The target was a type II toxin-antitoxin toxin of the RelE/ParE family, from Actinomycetes. The site was a mostly helical surface, with exposed hydrophobic side chains among charged ones.

Target sequence: MTAEPRWIPEAVKDLQNGYDWYNKRKPGLGRQLAVDLYKTVDQALQNPLMPRKYKHPKLPAEPWIRKIQLRRFDEYGLFYTVFNGTFWIVAVAHAKRKPGYWIDRLDHLG

Starting nanobody: QVQLQESGGGLVQAGGSLRLSCAAAGRTSSFIFVGWFRQAPGKEREFVGTMLWITGITYYADSVKGRFIISRDNAKNTVYLQMNSLKPEDTAVYYCAADVYSRSVNEAIIYWGQGTQVTVSS

Residues are numbered sequentially along each chain, not by an antibody scheme. Every structure and every change in binding here was computed, and none was measured.

## Variant 1: L52R/I54L

We began in the binder's CDR2, where L52 lay against target Y19, and I54 against target W7 and L15. The variant ranked far worse. R52 kept Y19 and formed a salt bridge with target D20, and L54 traded L15 for V12, but the binder's I32 and F33 lost contacts. The new charge pair apparently could not offset disturbed packing.

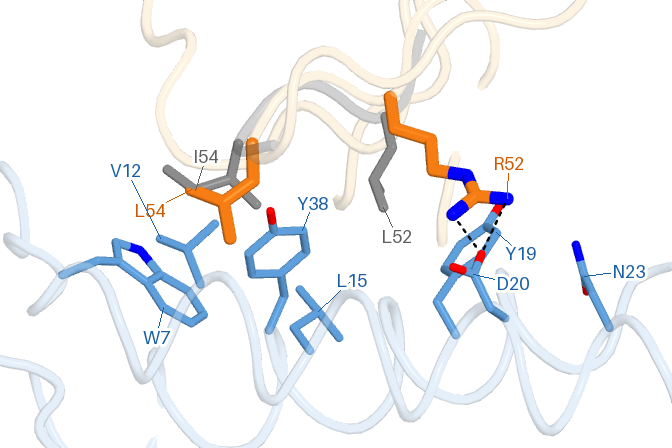
L52R/I54L near target W7, V12, L15, Y19 and D20, with old side chains gray, new ones orange and target residues blue. Throughout, dashed lines are the polar contacts of just the one model drawn; a bond that most other predictions lack is treated as absent in the text.

## Variant 2: S30A/R103F

Binder S30 only grazed target Y38, while R103 touched target Q46 and formed a salt bridge with D42. This pair also ranked far worse. A30 changed little, but F103 kept only uncharged contact with D42, and nearby polar bonds from binder Y101 and E107 vanished. Losing the positive charge probably hurt.

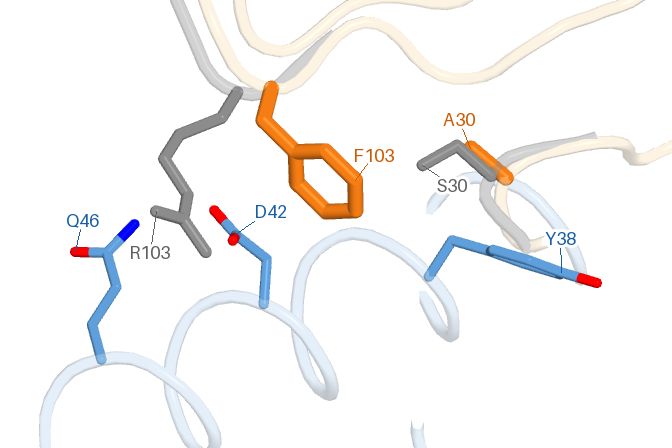
S30A/R103F with target Y38, D42 and Q46.

## Variant 3: F33Y/D99G

Binder F33 rested on target Y19 and R31, and D99 paired with R31's charge. The result ranked worse than the baseline. Y33 lost Y19, G99 made no lasting contact, and neighboring contacts rearranged. The missing salt bridge was a plausible cause.

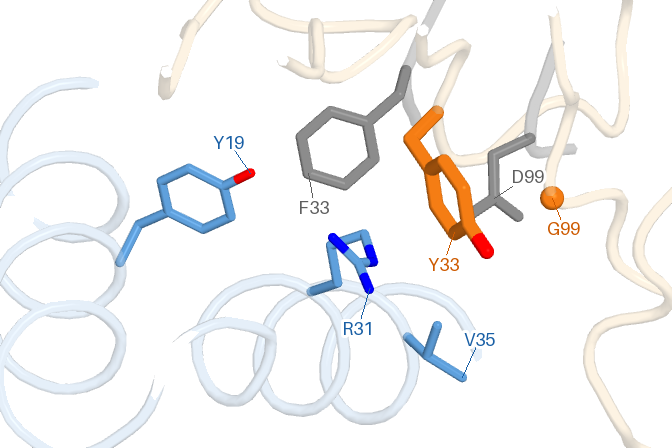
F33Y/D99G with target Y19, R31 and V35.

## Variant 4: I32L/Y59V

Binder I32 sat against target V35 and Y38, while Y59 touched Y19 and hydrogen-bonded to target Q16 and D20. Together the edits ranked far worse. L32 kept both partners, but V59, with no hydroxyl, kept only Y19. The lost hydrogen bonds likely mattered, though binder F31 also lost its backbone bond to Y38.

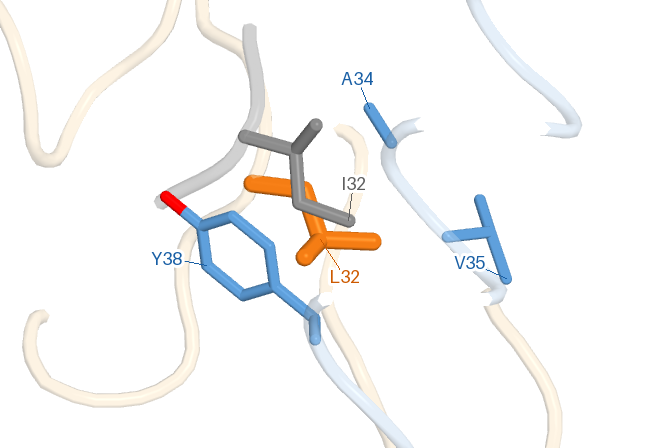
I32L with target A34, V35 and Y38.

## Variant 5: F33R/Y101F

Binder F33 contacted target Y19 and R31; Y101 lay across target Y38, K39 and D42, hydrogen-bonding to the last. This variant ranked better and became the baseline. R33 kept both partners despite bringing like charges together, F101 kept its packing without the hydrogen bond, and binder I54 shifted from L15 to V12. These contacts did not explain the gain.

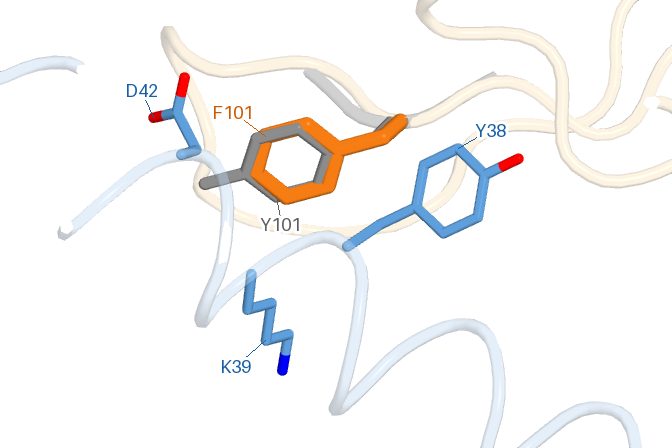
Y101F with target Y38, K39 and D42.

## Variant 6: L52V/D99N

Binder L52 leaned on target Y19, and D99 formed the salt bridge to target R31. Against the new baseline, the variant ranked far worse. V52 still reached Y19, but neutral N99 scarcely met R31, again suggesting that the acid mattered.

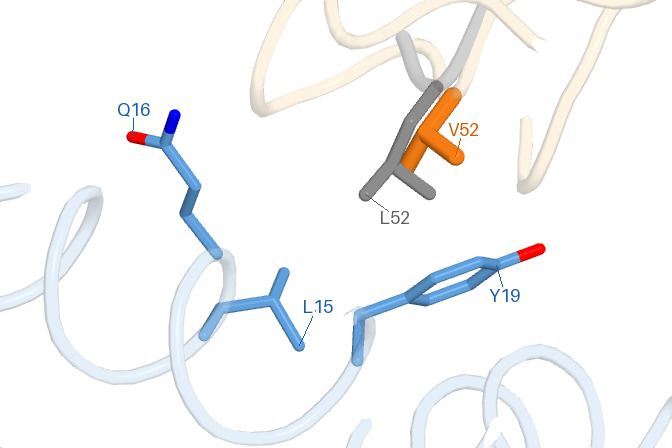
L52V with target L15, Q16 and Y19.

## Variant 7: I54V/I57V

Binder I54 touched target W7 and V12, and I57 touched Q16. Trimming a carbon from each gave a design that ranked better, and it was carried forward. V54 now met W7, V12 and L15 together, while V57 kept Q16. Valine may have fitted this hydrophobic patch more closely, though neither edit was tried alone.

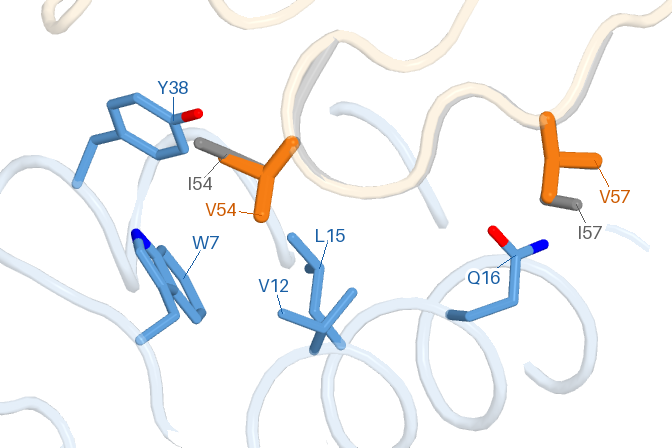
I54V/I57V with target W7, V12, L15 and Q16.

## Variant 8: V57I/F101R

Binder V57 contacted target Q16, and F101 covered target Y38, K39 and D42. The variant ranked far worse, and no reliable binding arrangement emerged. Since isoleucine had been tolerated at 57 earlier, the likelier cause was replacing the ring with a positive charge near K39.

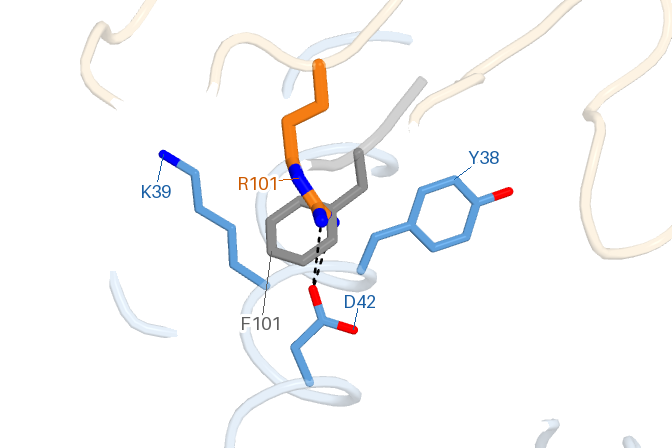
F101R with target Y38, K39 and D42.

## Variant 9: R33F/N106G

Binder R33 lay against target Y19 and R31, while N106 by now only brushed target K39. The design ranked far worse. F33 and G106 kept much the same partners, though binder V54 lost V12. Arginine may have been helping at 33, or glycine may have loosened CDR3; the contacts could not decide.

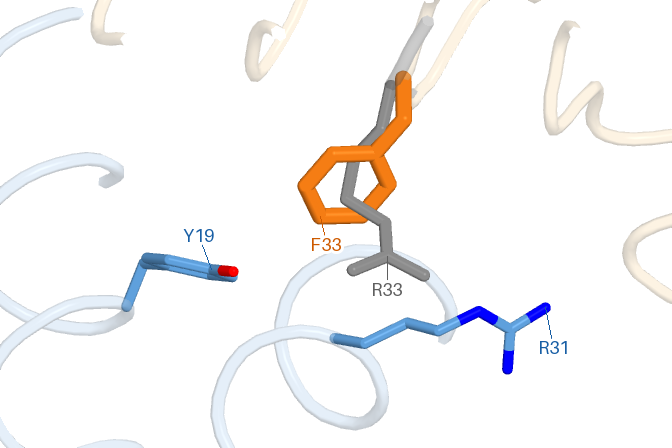
R33F with target Y19 and R31.

## Variant 10: R103K/A108L

Binder R103 reached target D42 and Q46, and A108 sat against target V35. This combination ranked far worse too. K103 preserved the salt bridge but lost Q46, while L108 added contact with target R31. Charge alone may not have sufficed at 103, or leucine may have crowded the interface.

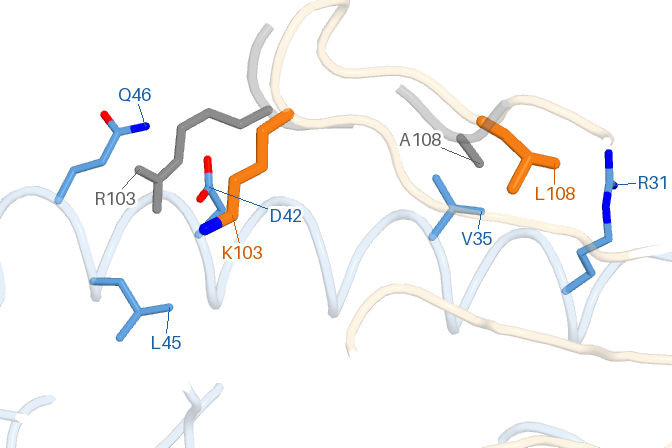
R103K/A108L with target R31, V35, D42 and Q46.

## Variant 11: S29A/I32K

In CDR1, binder S29 hydrogen-bonded to target E4, and I32 nestled against V35 and Y38. The variant ranked far worse, with its placement uncertain. Removing the hydroxyl and putting a charge against a hydrophobic patch could both have contributed.

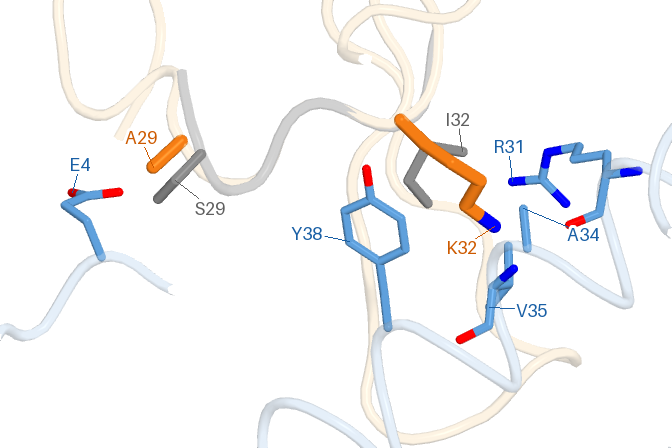
S29A/I32K laid onto the baseline's pose, with target E4, V35 and Y38.

## Variant 12: N106V/A108G

Binder N106 skimmed target K39, and A108 touched target V35. These edits ranked worse. V106 only grazed V35, G108 lost it, and binder I32 lost it too. Alanine's methyl group may have helped seat the binder there.

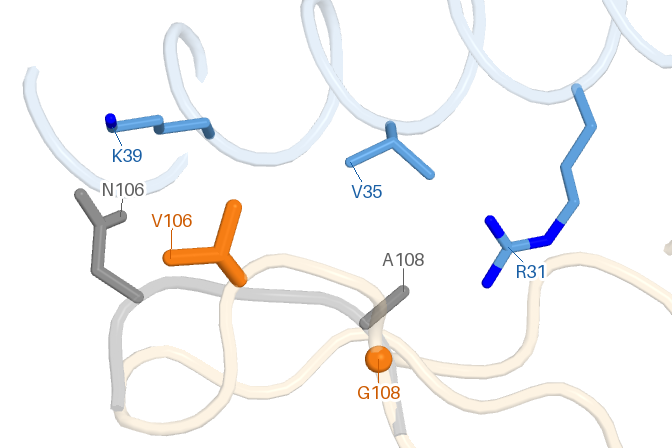
N106V/A108G with target R31, V35 and K39.

## Variant 13: T58A/F101Y

Binder T58 had no lasting target contact, while F101 spanned target Y38, K39 and D42. The ranking was essentially unchanged, and the baseline stayed. A58 made no steady contact either, and Y101 regained the hydrogen bond to D42, though some contacts elsewhere slipped. Either ring seemed acceptable, hinting that variant 5 owed more to R33.

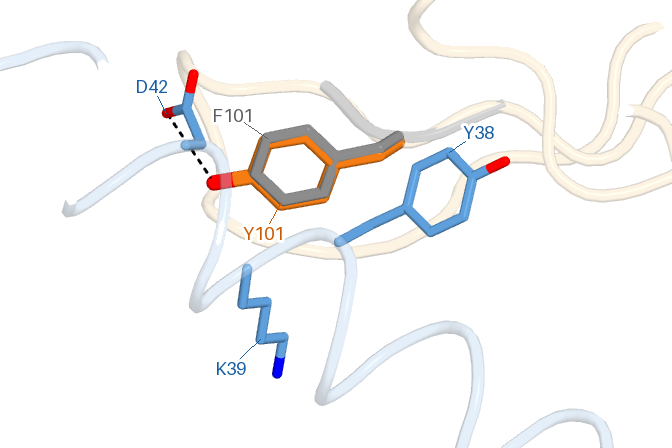
F101Y with target Y38, K39 and D42.

## Variant 14: F101E/N106D

Binder F101 again started against target Y38, K39 and D42, with N106 at the edge of K39. With both made acidic, the design ranked far worse. E101 formed a salt bridge with K39 but sat near the like-charged D42, D106 made only glancing contacts, and CDR1 lost its bonds to target A3 and E4. With opposite charges side by side, this patch probably favored a neutral ring.

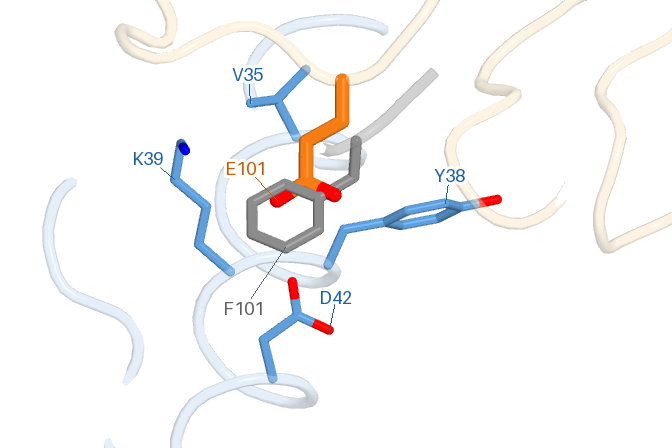
F101E with target Y38, K39 and D42.

## Variant 15: L52N/R103Y

Binder L52 rested on target Y19, and R103 engaged target D42 and Q46. The variant ranked far worse and had no dependable pose. Losing a hydrophobic contact and a salt bridge together was a plausible explanation.

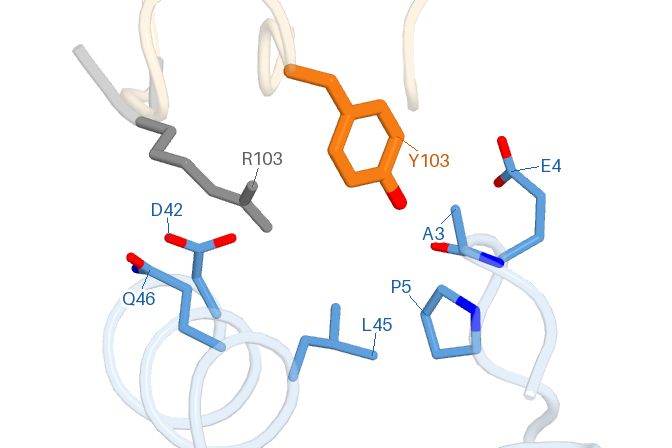
R103Y laid onto the baseline's pose, with target D42, L45 and Q46.

## Variant 16: R33Y/A108Q

Binder R33 contacted target Y19 and R31, and A108 contacted V35. The outcome was a far worse ranking. Y33 added a hydrogen bond to Y19 and Q108 reached R31, but binder Y59 lost its bond to D20, and E107 its salt bridge to K39. The new side chains may have displaced useful contacts elsewhere.

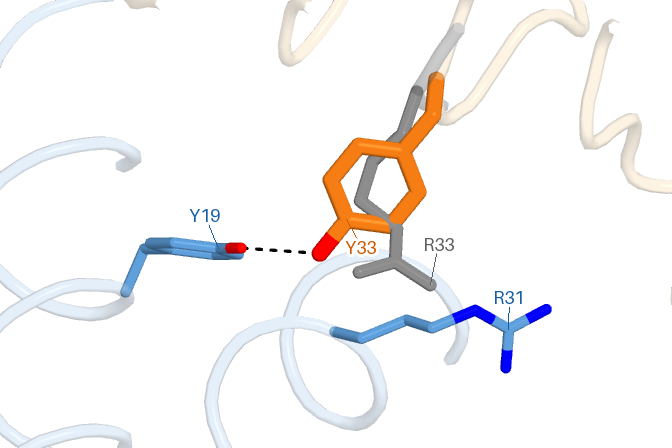
R33Y with target Y19 and R31.

## What the predictions favor

The best design was variant 7, carrying F33R/I54V/I57V/Y101F. It ranked far better than the start, with a confidently predicted interface.

Final sequence: QVQLQESGGGLVQAGGSLRLSCAAAGRTSSFIRVGWFRQAPGKEREFVGTMLWVTGVTYYADSVKGRFIISRDNAKNTVYLQMNSLKPEDTAVYYCAADVFSRSVNEAIIYWGQGTQVTVSS

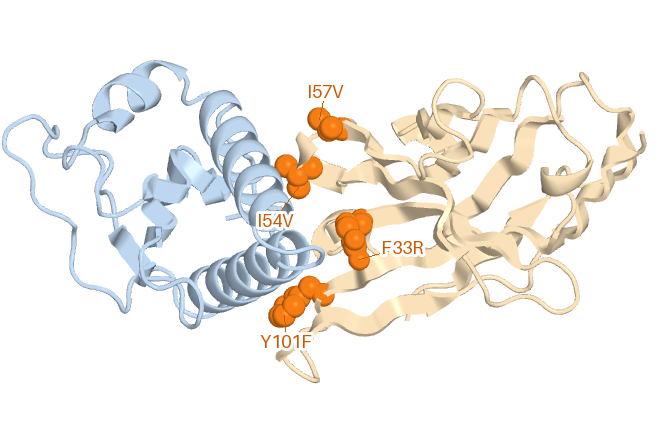
The final complex, with the target pale blue, the binder pale orange and changed side chains as orange spheres.

Because edits came in pairs, preferences at single positions remained inferences. For packing, the predictions favored binder valines at 54, against target W7, V12 and L15, and at 57, against Q16. They also favored leucine at 52 on Y19, isoleucine at 32 on V35 and Y38, alanine at 108 on V35, and an aromatic ring at 101.

For polar contacts, they favored binder D99 facing target R31, R103 facing D42 and Q46, and Y59 bonding to Q16 and D20. Binder R27 and S29 held target E4, T55 held Q16, and E107 held K39. Arginine at 33 was favored despite its like-charged neighbor.

The predictions argued against charges at 32, 52 or 101, against either enlarging or removing the side chain at 108, and against giving up existing polar contacts at 59, 99 or 103.